Side-chain swaps in an antibody Fv modeled against L-rhamnose mutarotase

Target, L-rhamnose mutarotase: MNPCLHLAQFAFIYSDNFEAAGHVKSVYLSEKKQEKWMPSTSEKFVYALDLKDDPDLIAQYKAWHAPGQVPAAINASIRDAGIAALEIYLVGNRMFMILTPGPDFDADRKAAADAASEDVQKWEALMWEFQQALPFAAPGQKWVAMDRIYSLAEQI

Starting Fv, with heavy (HC) and light (LC) chains each numbered sequentially: VH: EVQLVQSGAEVKKPGSSVKVSCKASGGSFSDDVYSWVRQAPGQGLEWMGAINPMFDKINYAQKFQGRVTITADESTSTAYMELSSLRSEDTAVYYCARGHLILTYLAYWGQGTLVTVSS VL: NFMLTQPHSVSESPGKTVTISCTRSSGDIGETKVQWYQQRPGSAPTTVIYENDKRASGVPDRFSGSIDSSSNSASLTISGLKTEDEADYYCQSSDYSHREMVFGGGTKLTVL

Predicted complex (target, then binder):
């Protein structure tokens, strides 16, 4: 399995979530016809991945993600995918990525674009030199989707 | 086998520029980082900058920012360093050195290029 | 930016052991890896120790590297000194926040 397709796995997981909400899609169509109060919702997708537990490699990884240091083609790929925000957080060697999709986000389109991009594939190969899979990741999986287990908004 | 072969010695006048080449053979040119390190007569090693050809990513030592230009040509597997506004203090042997992108050391060194700046 | 400080020169007799120090001025020596290069007169440098304590290919096991957090320093130790060990030795580390490699000032080893 090619580790350079980890963003494709995000897209695949995201696409499966859309399919699982098929009945809800019908309700959303009804609500769109009531435009004046239809909520503007922005889902967040949260993923986890580790870095190799080596201070030198962690420092290099952070330096690659400093402002202005990520290659322009990578930033463009993220923006072209319709991603409204993408942030990565680190504690020790453990990372969390928060992805906020925009209205034009299409997981399958991003997966296809990434698979076809030499620049994205080179970057993913470099990032894998710093990263390591979580113990429970599927073969070839890089970033693992996290379940939301609590939301204050869902509490009465 | 990895080898780095540099261009020949040069004698330059103050205020001119010099461009030193470093031809790499063996391994994949784009998988490595190419650093330039100089050594003035009787002095220590001084890192000048490096290029990562895979991403066309260039870093310069602060001391040389504005005077040094580092480039690479993947089609010829050659790295270049150009130093402008030469002064007599720039008389040195200029080395290219090659290391893997994520490794922290310079595994292979060229033979060095003597640049003499004299009026 | 940090600096790496080495003694200007050291000397010792054949068969004996010498230690060359490399002291980091700020930040922790353990934050990044330390390398050691050997440069014989008229020659390009070659790697003898990388990643603090690993010997490069072909380097005799009488060369060793170490890190000491309490003195914030790295050390190159050469045992069983031979006349062929007479050279300049440089330590090197990386400053990722400033995107620079940092060399020590160098140590001339004389084998008397």
């Amino acid at each position: 399995m090619n580790p350079c397709l980890h963003l494709a796995q995000f897209a695949f997981i995201y696409s499966d979530n859309f399919e699982a909400a098929g009945h809800v899609k019908s309700v959303y169509l009804s609500e769109k016809k009531q435009e004046k109060w239809m909520p503007s919702t922005s889902e967040k997708f949260v993923y986890a991945l580790d870095l190799k537990d080596d201070p030198d490699l962690i420092a290099q990884y952070k330096a690659w993600h400093a402002p202005g240091q990520v290659p322009a083609a990578i930033n463009a790929s993220i923006r072209d995918a319709g991603i409204a925000a993408l942030e990565i957080y680190l504690v020790g060697n453990r990372m969390f990525m928060i992805l906020t999709p925009g209205p034009d986000f299409d997981a399958d389109r991003k997966a296809a674009a990434d698979a076809a991009s030499e620049d994205v594939q080179k970057w993913e190969a470099l990032m894998w030199e710093f990263q390591q899979a979580l113990p429970f990741a599927a073969p070839g999986q890089k970033w693992v989707a996290m379940d939301r287990i609590y939301s204050l908004a869902e509490q009465i | 086998e990895v080898q780095l072969v540099q261009s020949g010695a040069e004698v330059k006048k103050p205020g001119s520029s010099v461009k030193v080449s470093c031809k790499a053979s063996g391994g994949s040119f784009s998988d490595d980082v190419y650093s330039w390190v100089r050594q003035a007569p009787g002095q220590g090693l001084e890192w000048m900058g490096a290029i990562n050809p895979m991403f066309d990513k260039i870093n310069y030592a602060q001391k040389f920012q504005g005077r040094v230009t580092i480039t690479a040509d993947e089609s010829t597997s050659t790295a270049y360093m150009e130093l402008s506004s030469l002064r007599s203090e720039d008389t040195a042997v200029y080395y290219c050195a090659r290391g893997h992108l994520i490794l922290t050391y310079l595994a292979y060194w060229g033979q060095g290029t003597l640049v003499t700046v004299s009026s | 930016n940090f600096m790496l400080t080495q003694p200007h020169s050291v000397s010792e007799s054949p068969g004996k052991t010498v230690t060359i120090s490399c002291t980091r001025s700020s930040g922790d020596i353990g934050e990044t890896k330390v390398q050691w290069y050997q440069q014989r007169p008229g020659s390009a440098p070659t790697t003898v120790i990388y990643e603090n304590d690993k010997r490069a290919s072909g380097v005799p096991d009488r060369f060793s590297g170490s890190i000491d957090s309490s003195s914030n320093s790295a050390s190159l130790t050469i045992s069983g000194l031979k006349t062929e060990d007479e050279a300049d030795y440089y330590c090197q580390s990386s400053d990722y926040s400033h995107r620079e490699m940092v060399f020590g000032g160098g140590t001339k080893l004389t084998v008397l």

All structures here are computed rather than measured, so every effect on binding should be read as a prediction.

Design 1. HC Phe55Trp, HC Ile102His and LC Tyr96Asn are combined. Phe55 (CDR-H2) lies against target Pro71, Lys122, Trp123 and Leu126. Ile102 (CDR-H3) contacts target Glu129 and Phe130, and its backbone hydrogen-bonds to Gln60. Tyr96 (CDR-L3) rests on target Asp56, Ala59 and Gln60. The set is predicted to impair binding severely. No reliable binding geometry emerges, so the loss cannot be traced to a particular swap.

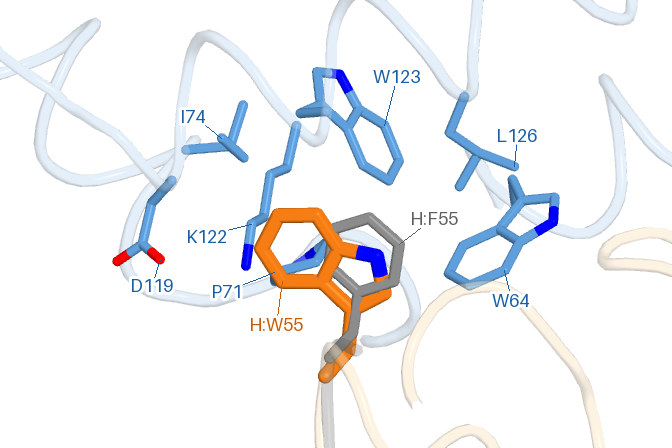
HC Phe55Trp near target Pro71, Lys122, Trp123 and Leu126, with the old side chain gray, the new one orange and target residues blue. Here and below, any dashes link polar atoms that lie close in one sampled model; the text follows the consensus of the predictions, so the two can differ.

Design 2. HC Asp31Arg reverses the charge of a CDR-H1 residue that has no persistent target contact. The predicted effect is negative. Arginine only grazes target Glu129, and the contacts do not explain the decline.

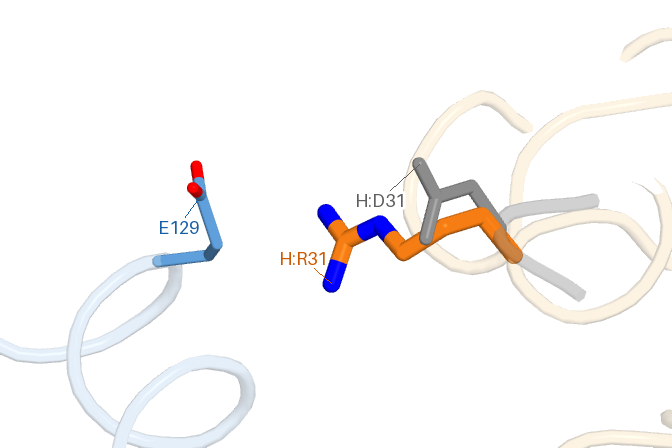
HC Asp31Arg with target Glu129.

Design 3. LC Arg99Ile replaces a CDR-L3 arginine that hydrogen-bonds to target Gln69 and the Ala63 backbone. This design comes out behind in the prediction. Isoleucine still touches Gln69, but its side chain cannot hydrogen-bond. HC Asn59 gains a bond to target Gln69, while HC Lys57, Leu101 and Ile102 all lose contacts. A short aliphatic group probably offers too little reach here.

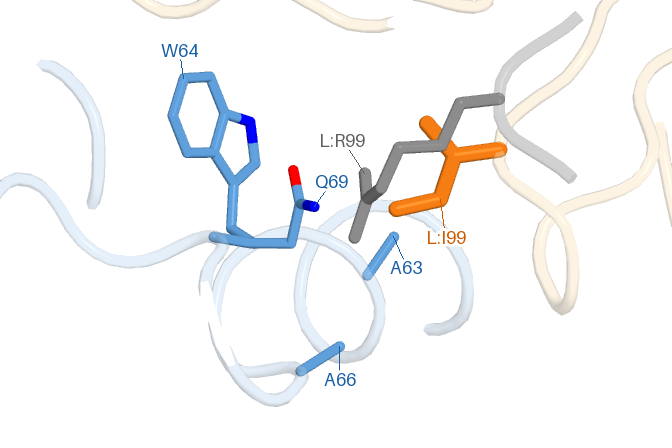
LC Arg99Ile with target Ala63, Trp64 and Gln69.

Design 4. LC Tyr96Gln substitutes a flexible amide for the tyrosine that covers target Asp56, Ala59 and Gln60 and hydrogen-bonds to Asp56 and Gln60. The swap is predicted to be strongly deleterious. The Fv can no longer be placed with confidence, suggesting that a polar group alone cannot replace the ring against this helix.

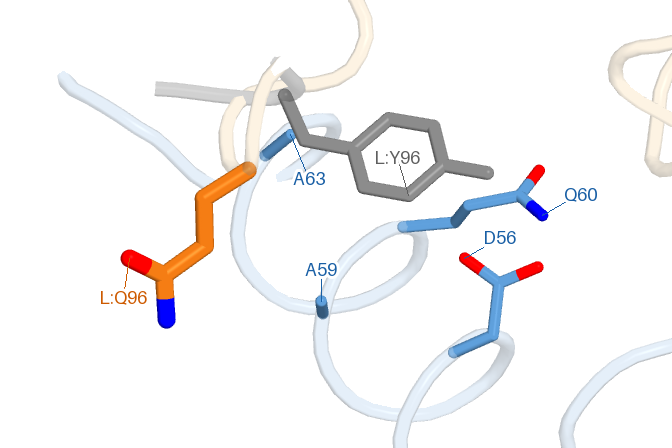
LC Tyr96Gln with target Asp56, Ala59 and Gln60.

Design 5. LC Gly30Ser adds a small side chain in CDR-L1, where glycine makes marginal contact with target Pro55. It is predicted to be neutral, and the parent sequence is retained. Serine touches Pro55 just as lightly, consistent with a peripheral position.

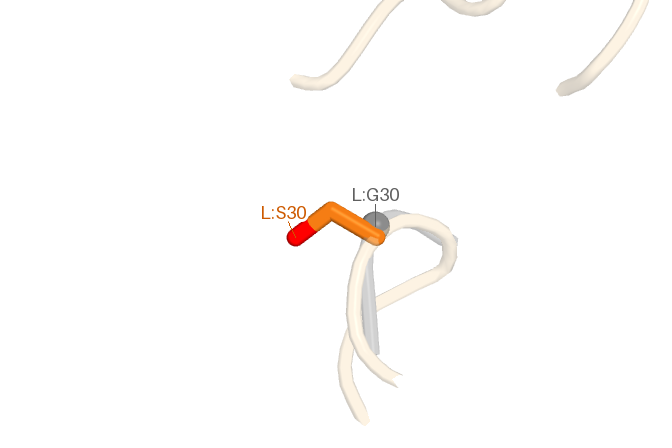
LC Gly30Ser, with no target residue near enough to be drawn.

Design 6. HC Phe55Val and HC Thr104His accompany LC Tyr96His. Phe55 occupies the patch around target Trp123, Thr104 (CDR-H3) brushes target Asp56 and Gln60, and Tyr96 hydrogen-bonds to those same residues. Together the swaps are predicted to destabilize the complex. Val55 gains target Trp64 but loses Pro71 and Trp123. His104 bonds to target Gln60, while His96 keeps the Asp56 bond and lies on Ala59 and Gln60. The loss is milder than with Tyr96Gln, perhaps because histidine preserves a flat ring, although the other swaps confound the comparison.

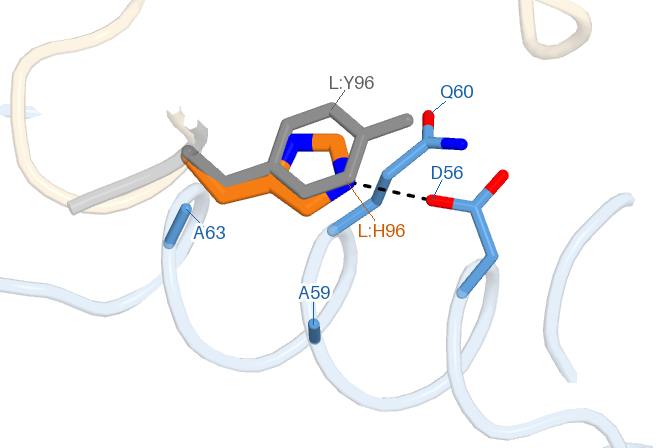
LC Tyr96His with target Asp56, Ala59 and Gln60.

Design 7. The swaps are HC Phe55Trp, Lys57Phe and Thr104Asn. Phe55 sits by target Trp123 and Leu126, Thr104 skims Asp56 and Gln60, and Lys57 (CDR-H2) lies on target Trp64 while hydrogen-bonding to Gln69. The design falls far behind in the prediction, with no dependable pose. It shares Phe55Trp with design 1, so tryptophan may be too bulky there, but neither design isolates it.

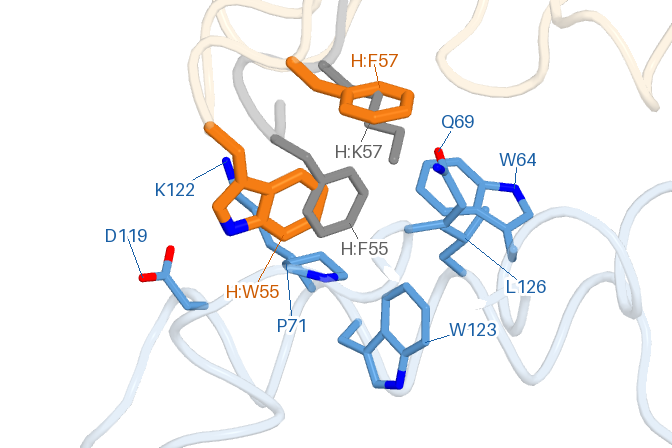
HC Phe55Trp and Lys57Phe with target Trp64, Gln69, Trp123 and Leu126.

Design 8. LC Tyr96Val puts a small, branched side chain in place of the ring spanning target Asp56, Ala59 and Gln60. The predicted effect is strongly negative. Valine reaches only Ala59, and LC Lys33 loses its backbone bond to target Asp56. Hydrophobicity alone appears no better than polarity alone at replacing tyrosine.

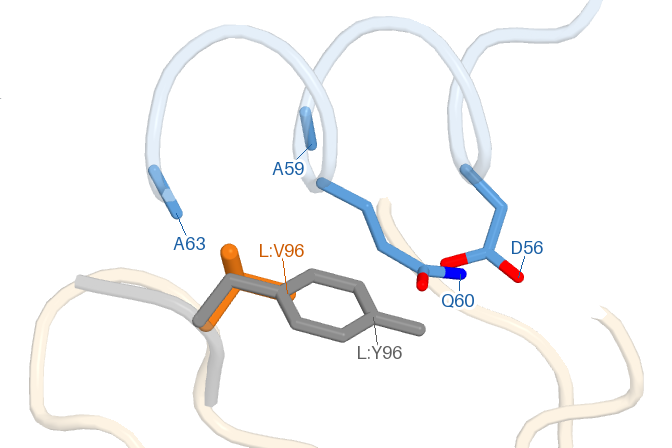
LC Tyr96Val with target Asp56, Ala59 and Gln60.

Design 9. LC Arg99Trp exchanges the arginine bonded to target Ala63 and Gln69 for an indole. This is predicted to improve binding, and the swap enters the parent sequence. Tryptophan spreads over target Ala63, Trp64 and Gln69, although hydrogen bonds from HC Lys57 to the Gln69 backbone and from HC Ile102 to Gln60 disappear. Its broad face, which isoleucine lacks, probably outweighs the lost polar contacts.

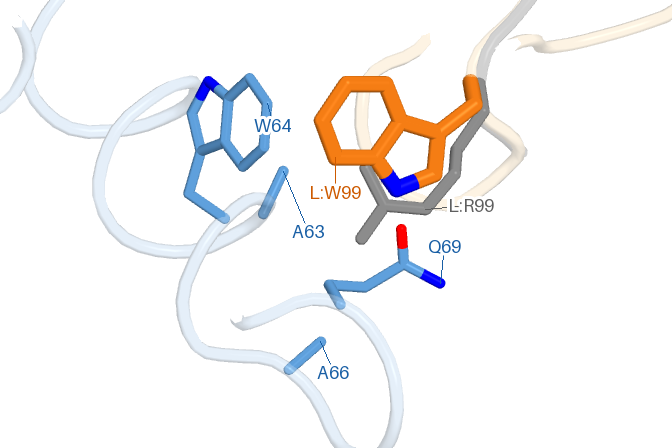
LC Arg99Trp with target Ala63, Trp64 and Gln69.

Design 10. HC Phe55Ile removes the ring that now contacts target Lys122, Trp123 and Leu126. The swap is predicted to be deleterious. Isoleucine meets target Trp64 and Lys122 but gives up Trp123 and Leu126. Like valine, it branches near the backbone and seems too short to fill this patch.

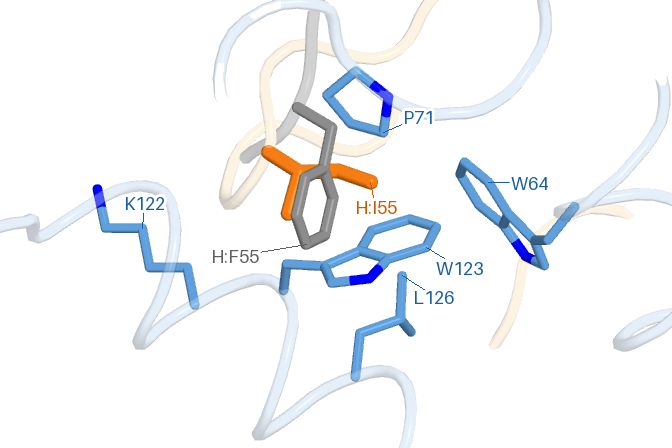
HC Phe55Ile with target Trp64, Lys122, Trp123 and Leu126.

Design 11. HC Leu101Gly deletes a CDR-H3 side chain that leans on target Phe130. Predicted binding is essentially unchanged, and the parent sequence keeps leucine. Glycine makes no lasting contact, implying that the leucine contributes little in this background.

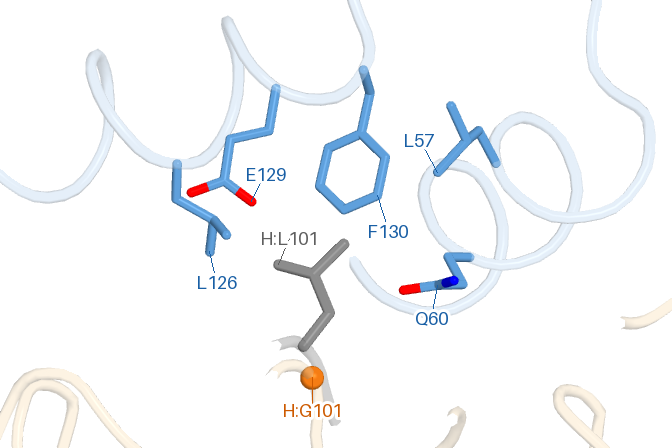
HC Leu101Gly with target Leu126, Glu129 and Phe130.

Design 12. HC Asp31Arg, Asn52Phe and Phe55Met are introduced together. Neither Asp31 nor Asn52 (CDR-H2) consistently touches the target, whereas Phe55 contacts target Lys122, Trp123 and Leu126. The combination is predicted to stabilize the complex, and all three swaps are carried forward. Met55 keeps those partners and adds target Trp64, while Phe52 settles against Trp64 and Leu126. HC His100 now contacts target Glu129, and HC Ile102 regains its bond to Gln60. Arg31 only brushes target Ala125 and Glu129 and was unfavorable alone, so fuller hydrophobic packing by CDR-H2 is the likelier explanation, though individual contributions are unresolved.

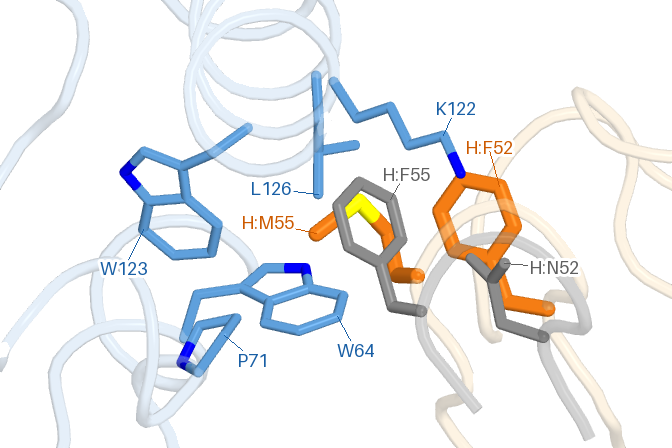
HC Phe55Met and Asn52Phe with target Trp64, Lys122, Trp123 and Leu126.

Design 13. HC Lys57Trp is joined by LC Tyr96Phe and LC Trp99Phe. Lys57 and Trp99 each contact target Trp64 and hydrogen-bond to Gln69, and Tyr96 bonds to target Asp56. The design is predicted to impair binding. The new rings keep some packing, Trp57 on target Trp64, Phe96 on Ala59 and Gln60, and Phe99 on Ala63 and Gln69, but none forms a hydrogen bond. LC Glu51 also approaches the like-charged target Asp54. The lost polar contacts may collectively account for the decline.

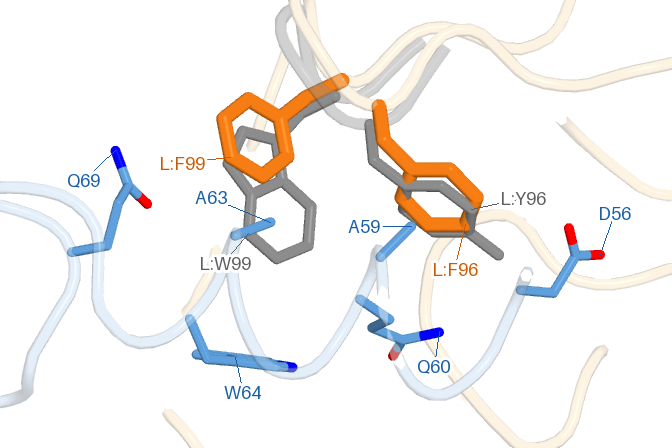
LC Tyr96Phe and Trp99Phe with target Asp56, Gln60, Ala63 and Gln69.

Design 14. LC Lys33Asn replaces a CDR-L1 lysine that forms a salt bridge with target Asp54 and bonds through its backbone to Asp56. The design comes out ahead in the prediction and becomes the parent sequence. Asparagine hydrogen-bonds to Asp54 and retains the Asp56 contacts, although LC Tyr96 loses its bond to Asp56 and LC Glu51 sits near Asp54. A compact polar side chain may fit this acidic edge at a lower cost in flexibility than lysine.

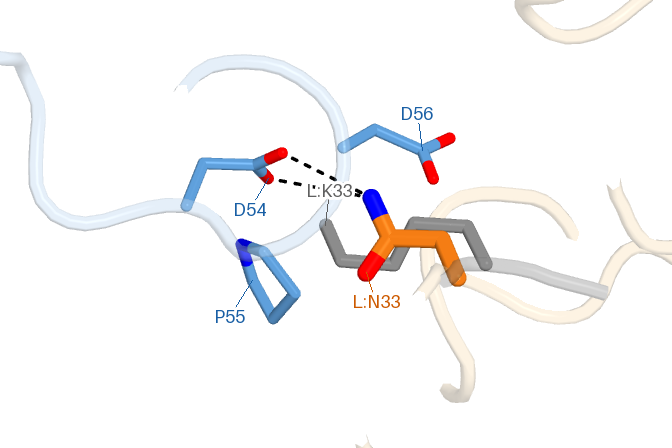
LC Lys33Asn with target Asp54, Pro55 and Asp56.

Design 15. LC Asn33Asp places a negative charge on the residue bonded to target Asp54 and Asp56. The swap is predicted to be neutral and is not adopted. Aspartate lies close to both target carboxylates but keeps the backbone bond to Asp56, and LC Tyr96 recovers hydrogen bonds to target Asp56 and Gln60. These may offset the repulsion, and size may matter more than charge here.

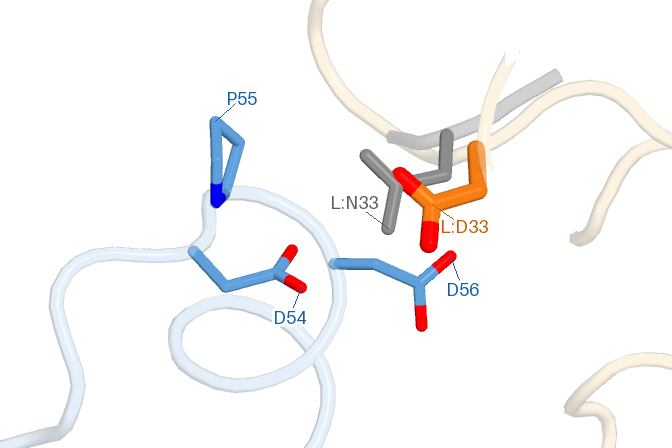
LC Asn33Asp with target Asp54, Pro55 and Asp56.

Design 16. HC Leu101Thr is combined with LC Asn33Gln and LC Trp99Ile. Leu101 contacts target Glu129 and Phe130, Asn33 bonds to target Asp54 and Asp56, and Trp99 covers target Gln60, Ala63, Trp64 and Gln69. The swaps are predicted to destabilize the complex greatly. Thr101 and Ile99 make only glancing contacts, Gln33 lacks the backbone bond to Asp56, and HC His100 no longer packs against Glu129, although LC Tyr96 regains hydrogen bonds. Designs 3 and 9 make loss of the indole a plausible contributor, but its share is unknown.

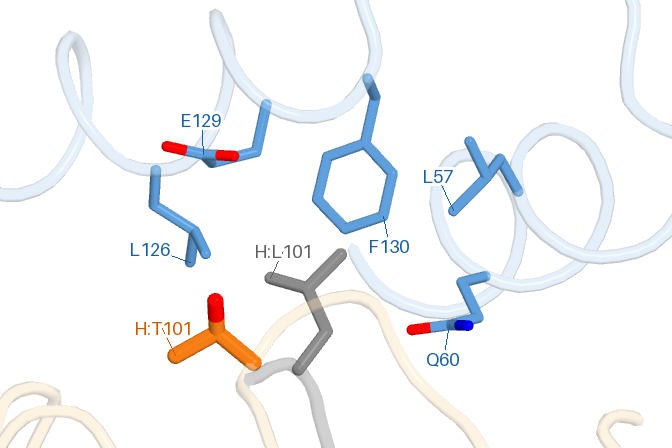
HC Leu101Thr with target Gln60, Leu126, Glu129 and Phe130.

Design 17. HC Lys57Val shortens the side chain that lies on target Trp64 and hydrogen-bonds to Gln69. The predicted effect is negative, so lysine stays. Valine still touches Trp64 but loses the Gln69 bond, and HC Met55 loses contact with Trp64. Lysine probably suits this site by pairing a long aliphatic stem with a polar tip.

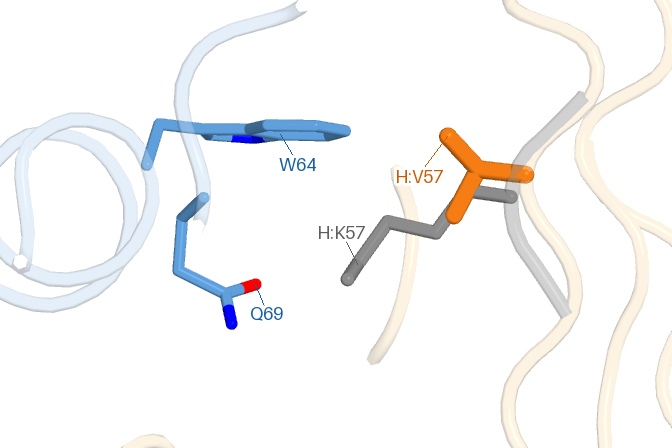
HC Lys57Val with target Trp64 and Gln69.

The best sequence overall is that of design 14, carrying HC Asp31Arg, Asn52Phe and Phe55Met with LC Lys33Asn and Arg99Trp. It comes out far ahead of the starting Fv in the prediction, and its interface is modeled with confidence.

Final Fv: VH: EVQLVQSGAEVKKPGSSVKVSCKASGGSFSRDVYSWVRQAPGQGLEWMGAIFPMMDKINYAQKFQGRVTITADESTSTAYMELSSLRSEDTAVYYCARGHLILTYLAYWGQGTLVTVSS VL: NFMLTQPHSVSESPGKTVTISCTRSSGDIGETNVQWYQQRPGSAPTTVIYENDKRASGVPDRFSGSIDSSSNSASLTISGLKTEDEADYYCQSSDYSHWEMVFGGGTKLTVL

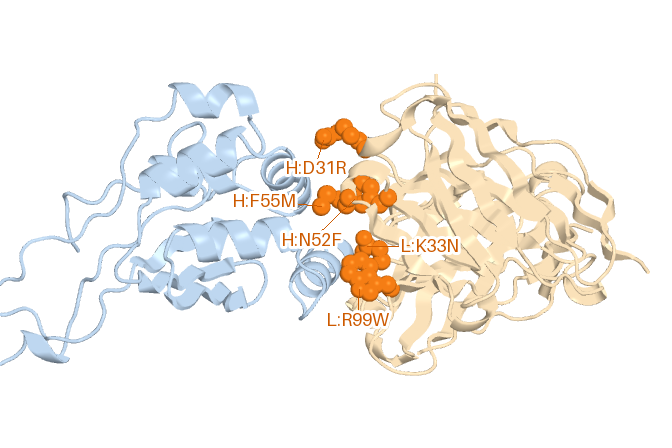
The final complex, with the target pale blue, the Fv pale orange and side chains that differ from the start shown as orange spheres.

The predictions favor a binder that covers the largely helical surface around target Trp64 with sizable hydrophobic side chains while keeping polar contacts at its edges. HC Phe52 and Met55, favored as part of a set, cover target Trp64 and Leu126, with methionine extending to Lys122 and Trp123. LC position 99 does best with tryptophan across target Ala63, Trp64 and Gln69. LC position 96 appears to need a ring against target Ala59 and Gln60, preferably tyrosine. At the edges, the models prefer a long hydrogen-bond donor at HC 57 for target Gln69 and a short polar residue at LC 33 beside target Asp54 and Asp56, where a salt bridge is dispensable. CDR-H3 adds contacts with target Gln60, Glu129 and Phe130, although HC 101 tolerates glycine in the background tested.

The predictions most clearly disfavor glutamine or valine at LC 96, followed by short branched residues at HC 55, HC 57 and LC 99. Tryptophan at HC 55 and combined loss of the polar groups at HC 57, LC 96 and LC 99 also look unfavorable, though that evidence comes only from designs with several swaps.